# Tuning an antibody Fv against CopZ, one mutation at a time

The target is the copper resistance protein CopZ from Gemmatimonadota.

Target sequence: MERITLKVSGMSCGHCVQAVRKAITAVEGATLEQLAIGSATVAYDPSRTTVGALIEAVGDAGYDAQEVT

Starting antibody, heavy-chain and light-chain variable domains, numbered sequentially along each chain: VH: EVQLVESGGGLVQPGGSLRLSCATSGFTLGDFLMSWVRQPPGKALEWLGFIRNEFDGSTTEYSASVKGRFSISRDNSQSILYLQMNTLRAEDSATYYCARLRMGSPAMFYWGQGTSVTVSS VL: DIVMTQSPSSLAVSAGEKVTMSCKSSQSLFDSDINQNNLAWYQQKPGQSPKLLIYWASTRRSGVPDRFTGSGSGTDFTLTINGVQAEDLAVYYCKQSYSGLTFGGGTKLELK

Backbone model:
Amino acid sequence: MERITLKVSGMSCGHCVQAVRKAITAVEGATLEQLAIGSATVAYDPSRTTVGALIEAVGDAGYDAQEVT
Amino acid sequence: EVQLVESGGGLVQPGGSLRLSCATSGFTLGDFLMSWVRQPPGKALEWLGFIRNEFDGSTTEYSASVKGRFSISRDNSQSILYLQMNTLRAEDSATYYCARLRMGSPAMFYWGQGTSVTVSS
Amino acid sequence: DIVMTQSPSSLAVSAGEKVTMSCKSSQSLFDSDINQNNLAWYQQKPGQSPKLLIYWASTRRSGVPDRFTGSGSGTDFTLTINGVQAEDLAVYYCKQSYSGLTFGGGTKLELK
């Protein structure tokens, strides 16, 4: 398990948070640990998924995500 | 699967009006930033305007070239985005596309196939 | 209004060559709040709708081949195709989204 924080642009309220939560929890091999407006912390199994897949899942919910180092 | 399908294009006389539709599927229309873009034959893409998600109040913005003549709306229950075009001119002749954007970039990740509008007497 | 200038307007290259094309904006597209440039590149093949290749100046959309590279910051941006293929024949548009949205005039890529 690796942990990553994503900066999520374009989030402004609780409905956005719900949409992002749904998107991340649907990714096999990923567990959402923290979620707030503008930020998500995700634990993931690198043998089952990737940071890129997490970013695309958030993108499919309508928001741009980027990795925070 | 995300799909966008434009319809309602055709031949119209100068000064006339036309309403374009963009049928959407595979997502909840009201949750997304949506845009219209046009392209005259053989020319560059031109952004026309967008409508924000319901959550941001469904507010609209328009390019200077169409502001006051065009309006963007949607029917979220039917999953249809609209472009109302009034006071049409010959230079409005183009292929019209709808697009779904991401909020942070904003980049147009999904495009329809387009519908053709010809403004001619 | 932000003016977007693309150059050249057209170019022809042989398959396998490296191609570069320029996009310049009349003002900076760098957004310090997100530490990204609000610049995207689109590909439009004949008779088709545009497709997004690159956003935030250098981020490839998932599924875009590695031969496409976006670079630049501020007002000067470049799209590079390393090893042009036949299916890359298209018009390429840059677009700013810093203030409103504005497309460039396009660069037409042809193969010799």

Everything here is computed, not measured: the structures are predicted, and each reported effect rests on an interface score from a structure prediction model.

## Light-chain Q36H

The Q36H variant is predicted to bind the target worse, so it is dropped. Q36 sits in CDR-L1, where it only grazes the target's Q66. With histidine there, the model no longer settles on a clear placement. So slight a contact explains little of the loss.

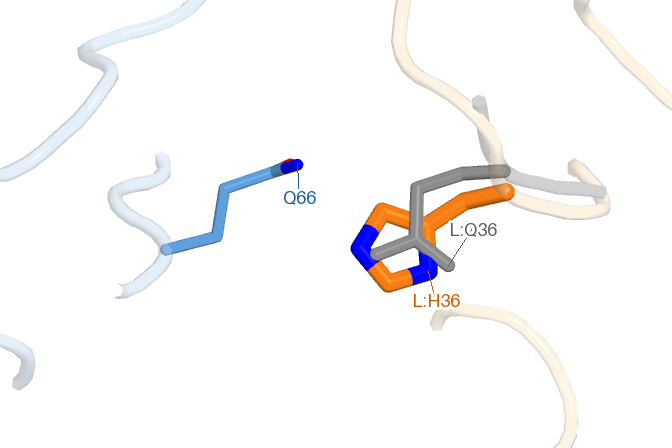
Close-up of light-chain Q36H near the target's Q66, with the old side chain in gray, the new one in orange and target residues in blue. Throughout, dashed lines are the polar contacts of just the one model drawn; some don't hold up in repeat predictions, and the text doesn't count them.

## Heavy-chain S105Q

Carrying S105Q, the binder is probably weaker than the working design, which stays unchanged. S105, in CDR-H3, hydrogen-bonds to the target's D64 through both its backbone and its side chain. The mutant yields no reliable pose, so its new contacts can't be read. Glutamine is also polar but much larger, and the likely problem is fitting that extra length where a small serine sat.

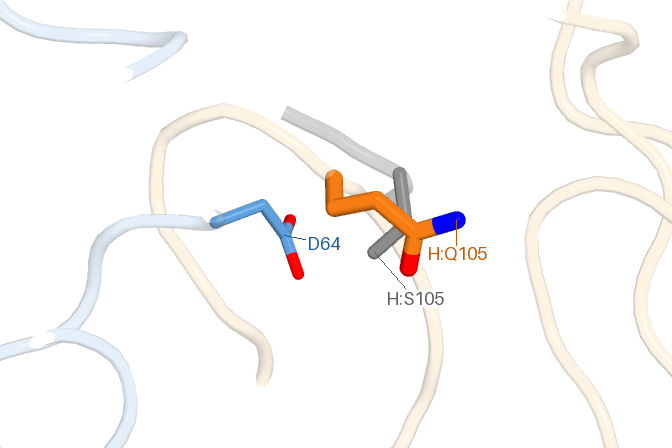
Close-up of heavy-chain S105Q, laid onto the earlier design's pose, with the target's D64.

## Heavy-chain L101A

Assessed for binding to the target, the L101A variant is predicted to bind more strongly than the working design, and it takes that role. L101 is in CDR-H3 but has no lasting contact with the target, and neither does the alanine that replaces it. The contacts therefore don't explain the gain.

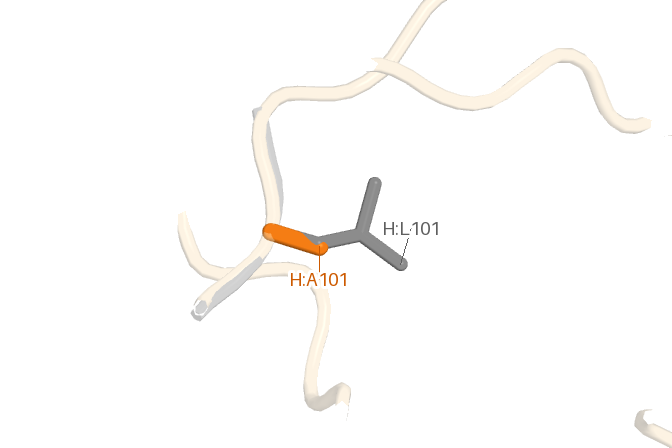
Close-up of heavy-chain L101A, with no target residue close enough to be drawn.

## Light-chain W56Y

Variant W56Y, scored against the target, shows a large predicted loss in affinity, and the mutation is not kept. W56, in CDR-L2, lays its broad side chain against the target's D64, A65 and Q66. The tyrosine mutant has no dependable pose. Tyrosine is aromatic too, so aromaticity alone is apparently not enough; tryptophan's greater size probably matters.

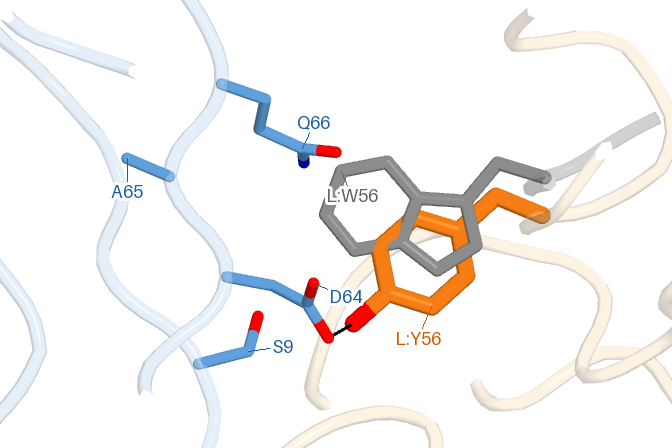
Close-up of light-chain W56Y with the target's S9, D64, A65 and Q66.

## Heavy-chain G104T

Checked in silico, G104T looks like a wash, and the working design keeps its glycine. G104, in CDR-H3, gives a backbone hydrogen bond to the target's D64. Threonine preserves that bond, touches S9 and D64, and adds a side-chain hydrogen bond to the backbone of G10. More contacts, then, but no predicted benefit, and the contact list doesn't say why.

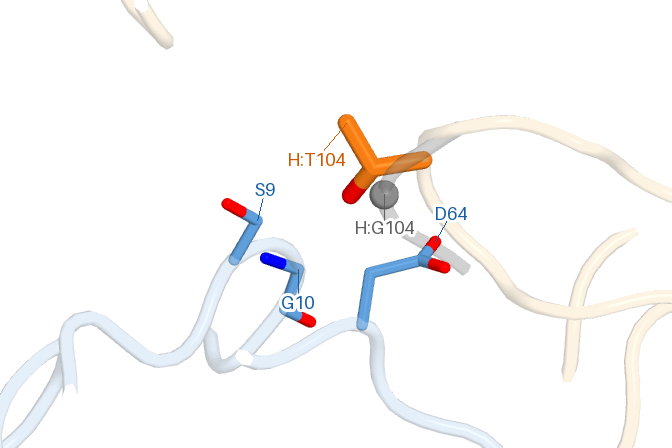
Close-up of heavy-chain G104T with the target's S9, G10 and D64.

## Heavy-chain F32M with M103A

Under F32M and M103A together, binding to the target is predicted to be better, and both mutations are carried forward. In CDR-H1, F32 rests against the target's D60, A61 and G62; methionine keeps the last two. In CDR-H3, M103 touches G10 and Y63 and shares a backbone-to-backbone hydrogen bond with G62; alanine retains the bond and the G10 contact. Neighboring R102 now meets Y63 but gives up its salt bridge with D64. Trimming bulk may ease the fit, though the pair can't show which mutation helps.

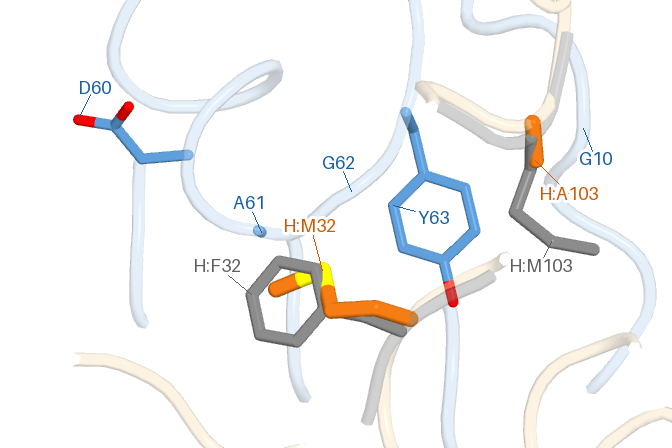
Close-up of heavy-chain F32M and M103A with the target's G10, D60, A61, G62 and Y63.

## Heavy-chain R102S

The R102S variant is predicted to bind the target far worse, and it is dropped. In the working design, R102 in CDR-H3 forms a salt bridge with the target's E56 and lies against G59, G62, Y63 and D64. The serine mutant's pose can't be trusted. Serine has neither the charge nor the length to replace arginine here, which plausibly accounts for the drop.

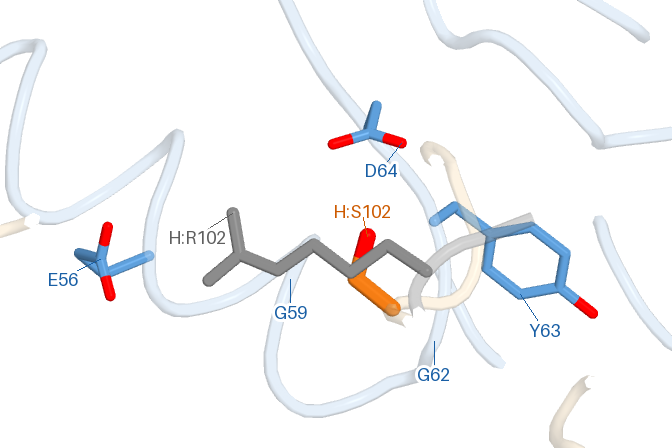
Close-up of heavy-chain R102S, laid onto the earlier design's pose, with the target's E56, G59, G62, Y63 and D64.

## Heavy-chain S105K

Carrying S105K, the binder is probably much weaker than the working design, so S105 stays. The serine still makes its backbone and side-chain hydrogen bonds to the target's D64. Lysine's positive charge might seem a good match for acidic D64, yet no clear pose emerges. As with glutamine at this position, the side chain is probably too large.

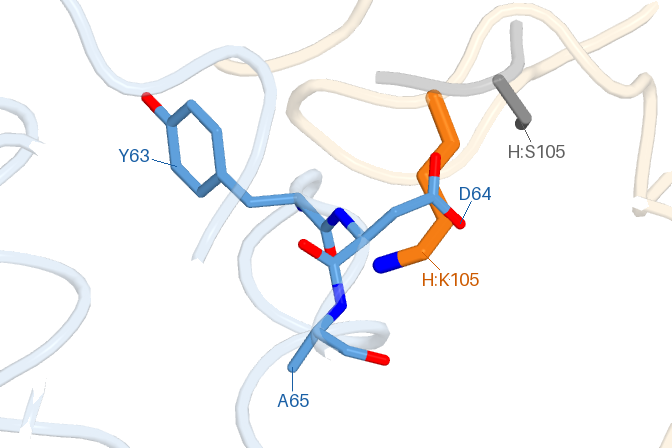
Close-up of heavy-chain S105K, laid onto the earlier design's pose, with the target's Y63, D64 and A65.

## Heavy-chain G104S

Assessed for binding to the target, the G104S variant is predicted to bind less strongly than the working design, which keeps G104. Serine holds the backbone hydrogen bond to the target's D64, adds a side-chain one to the same residue, and touches S9. Meanwhile, R102 loses its salt bridge with E56 and its contact with Y63. Those losses may outweigh the local gains.

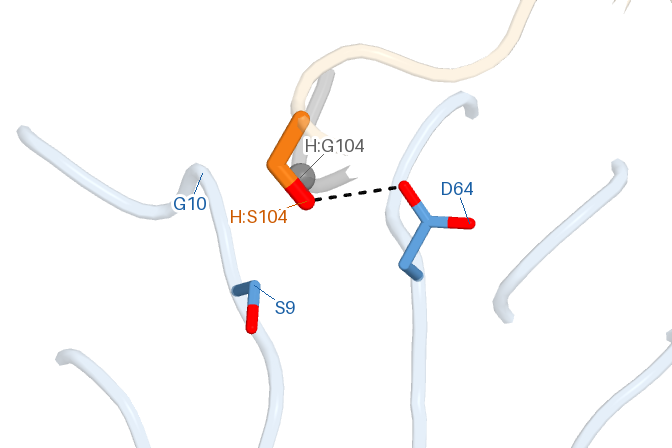
Close-up of heavy-chain G104S with the target's S9, G10 and D64.

## Heavy-chain R100K

Variant R100K, scored against the target, shows a large predicted loss in affinity, and the arginine stays. R100, in CDR-H3, makes only faint contact with the target's G59 and D60. Lysine carries the same positive charge, but the mutant has no convincing pose. Charge alone evidently doesn't preserve the predicted binding, and such light contacts don't reveal what else does.

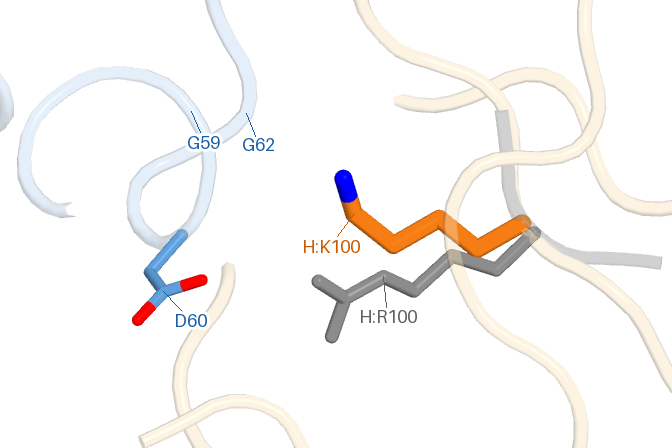
Close-up of heavy-chain R100K with the target's G59, D60 and G62.

## Heavy-chain A103N

Checked in silico, A103N looks like a severe binder downgrade, and alanine remains. Asparagine keeps the backbone-to-backbone hydrogen bond with the target's G62, adds a side-chain bond to G62's backbone, and reaches Y63, but it loses G10. Nearby, R102 regains its salt bridge with D64 and leaves Y63, while G104's backbone bond and S105's side-chain bond to D64 both disappear. A larger, polar side chain probably disturbs the loop more than its new bond repays.

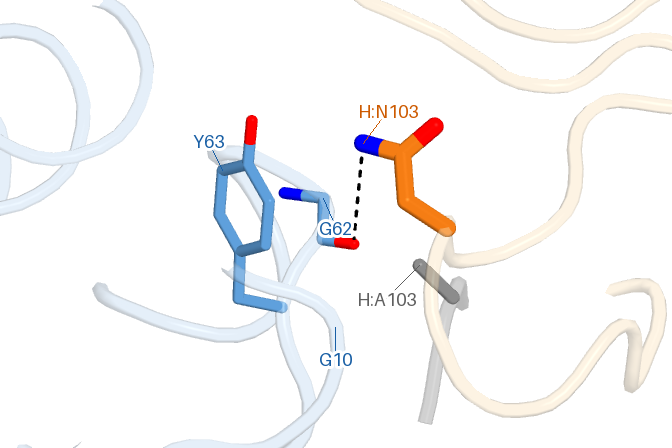
Close-up of heavy-chain A103N with the target's G10, G62 and Y63.

## Heavy-chain F109H

Under F109H, binding to the target is predicted to be far worse, and the mutation is rejected. F109 lies late in CDR-H3 and only skims the target's D64. Histidine swaps an oily ring for a more polar one, and the pose becomes unreliable. The direct contact is too small to explain so large a drop.

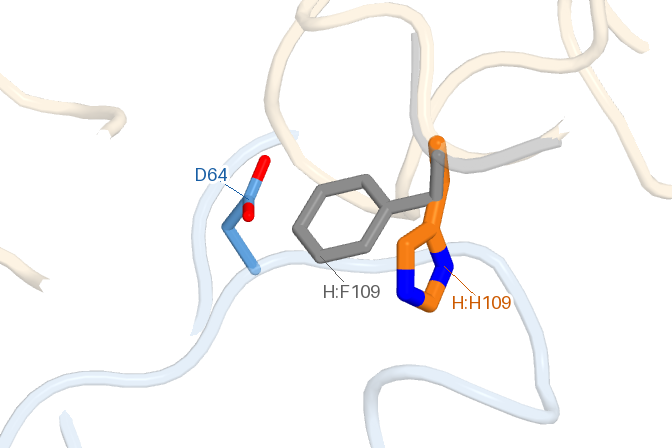
Close-up of heavy-chain F109H, laid onto the earlier design's pose, with the target's D64.

## Heavy-chain M32Q

The M32Q variant is predicted to bind the target far worse, so M32 stays. That methionine, in CDR-H1, nestles against the target's A61 and G62. Glutamine is similar in length but polar, and the model finds no firm pose for the mutant. An oily side chain probably suits this small, nonpolar patch better.

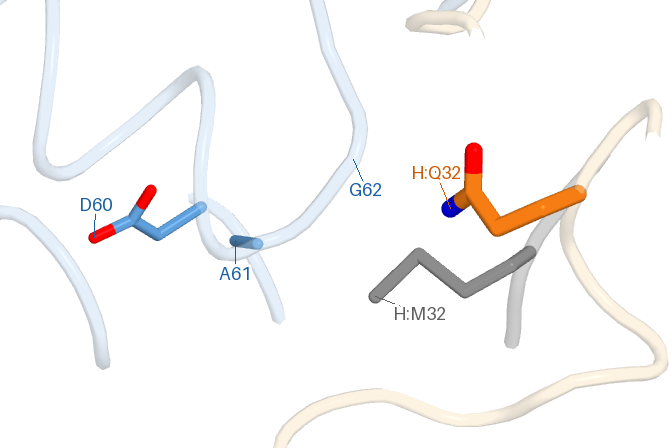
Close-up of heavy-chain M32Q with the target's D60, A61 and G62.

## Heavy-chain P106L

Carrying P106L, the binder is probably stronger than the working design, and the leucine is adopted. P106, in CDR-H3, has no stable contact with the target, and L106 does little more than brush D64. The contacts leave this gain unexplained.

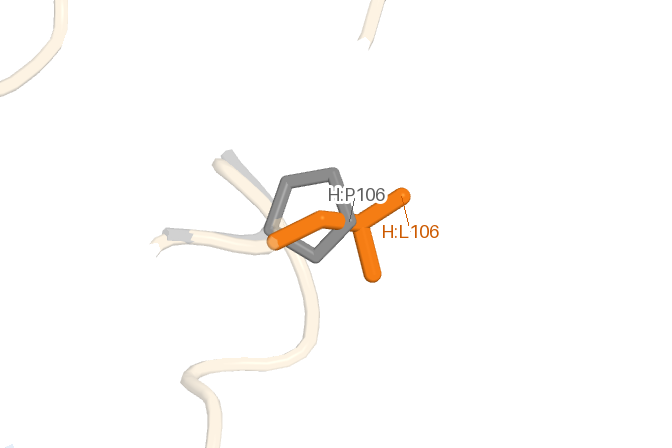
Close-up of heavy-chain P106L, with no target residue close enough to be drawn.

## Light-chain W56N

Assessed for binding to the target, the W56N variant is predicted to bind far less strongly than the working design, which retains W56. The tryptophan covers the target's D64, A65 and Q66; asparagine keeps no lasting contact with any of them. Across the interface, heavy-chain M32 also loses G62. Asparagine is probably too small and polar to fill the space.

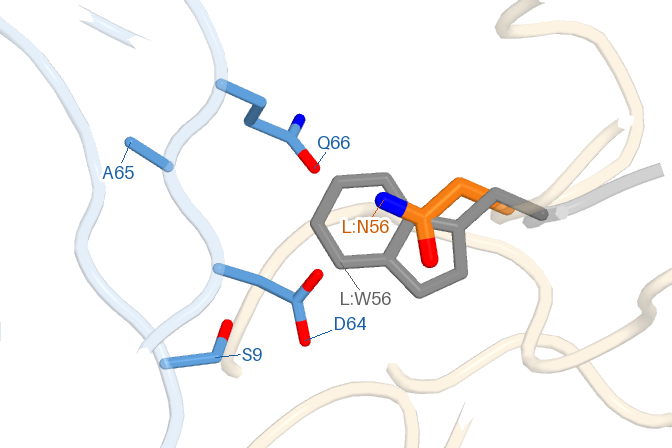
Close-up of light-chain W56N with the target's S9, D64, A65 and Q66.

## Heavy-chain M32Q with G104V

Variant M32Q plus G104V, scored against the target, shows a predicted loss in affinity, and neither mutation is kept. Q32 trades contact with the target's A61 and G62 for a side-chain hydrogen bond to D60's backbone. V104 touches S9 and keeps the backbone bond to D64. R100 gains a salt bridge with D60, but N53 loses its hydrogen bond to Y63, and R102 loses both its salt bridge with E56 and its contact with G62. The new polar contacts seem not to cover those losses, and the blame can't be divided between the two mutations.

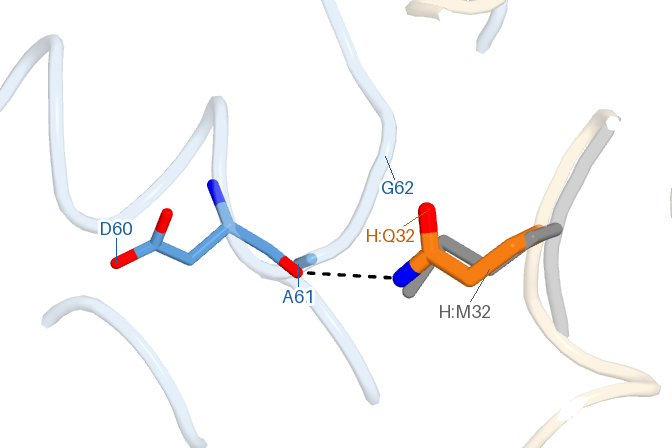
Close-up of heavy-chain M32Q with the target's D60, A61 and G62.

## Heavy-chain D31G

Checked in silico, D31G looks like a wash, so D31 stays in the working design. This CDR-H1 residue barely meets the target's A61, and glycine does the same. With so little contact to lose, removing the side chain and its charge plausibly costs nothing.

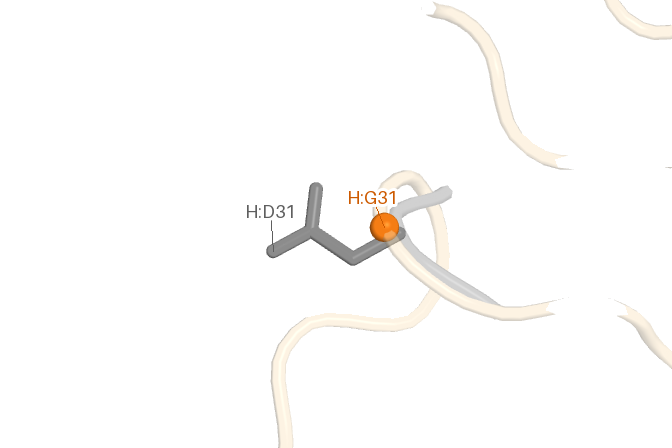
Close-up of heavy-chain D31G, with no target residue close enough to be drawn.

## Heavy-chain G104Q

Under G104Q, binding to the target is predicted to be better, and the mutation is kept. Glutamine touches the target's S9 and D64 while the backbone hydrogen bond to D64 holds. R102 loses its salt bridge with E56 and its contact with Y63, just as it does with serine here, so those losses alone can't decide the outcome. Glutamine's longer side chain may compensate, although threonine touches the same two residues without a predicted gain.

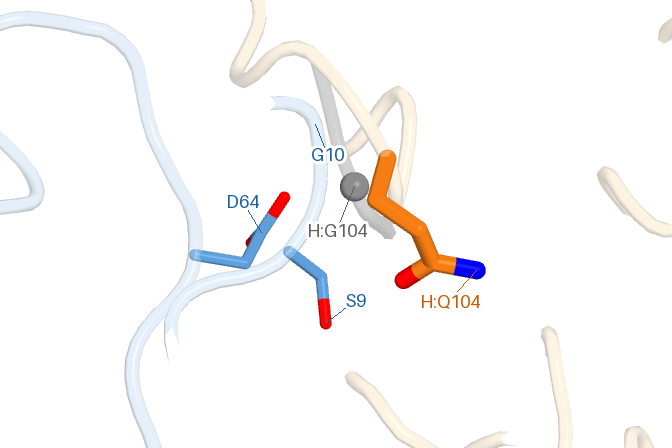
Close-up of heavy-chain G104Q with the target's S9, G10 and D64.

## The final design

The G104Q mutant is the best design overall, with a large predicted improvement over the starting antibody. It carries heavy-chain F32M, L101A, M103A, G104Q and P106L; the light chain is unchanged.

Final antibody, heavy-chain and light-chain variable domains: VH: EVQLVESGGGLVQPGGSLRLSCATSGFTLGDMLMSWVRQPPGKALEWLGFIRNEFDGSTTEYSASVKGRFSISRDNSQSILYLQMNTLRAEDSATYYCARARAQSLAMFYWGQGTSVTVSS VL: DIVMTQSPSSLAVSAGEKVTMSCKSSQSLFDSDINQNNLAWYQQKPGQSPKLLIYWASTRRSGVPDRFTGSGSGTDFTLTINGVQAEDLAVYYCKQSYSGLTFGGGTKLELK

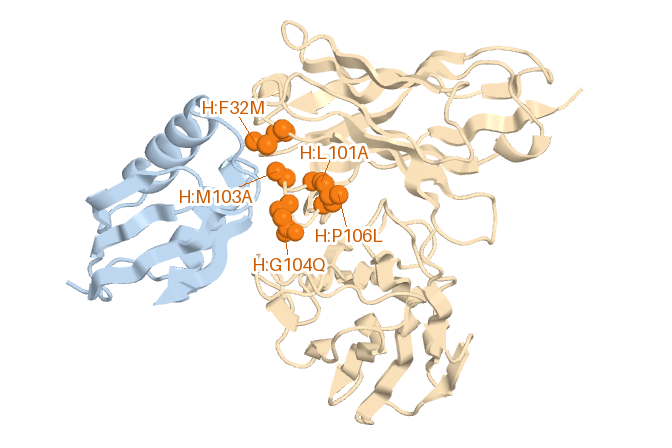
The whole final complex, with the target in pale blue, the binder in pale orange and the side chains that differ from the start as orange spheres.

## What this target wants from a binder

The predictions favor a broad aromatic at light-chain 56, against the target's D64, A65 and Q66. Tryptophan serves there, while tyrosine and asparagine both fare far worse.

On the heavy chain, they favor an oily side chain at 32, facing A61 and G62, and advise against glutamine. At 102 they favor a long, positively charged arginine over serine. Its salt bridge with E56 seems dispensable, since the final design lacks it. At 103, small alanine suits the tight spot by G10 and G62 better than asparagine, though its advantage over methionine was seen only alongside F32M.

Position 105 favors a small serine bonded to D64, and glutamine and lysine are best avoided. Position 104 is subtler: glutamine is favored, threonine is neutral and serine is worse, so counting contacts is a poor guide.

Finally, the predictions favor looking beyond direct contacts. Alanine at 101 and leucine at 106 help while barely meeting the target, whereas R100 and F109 touch it lightly yet tolerate neither substitution tried.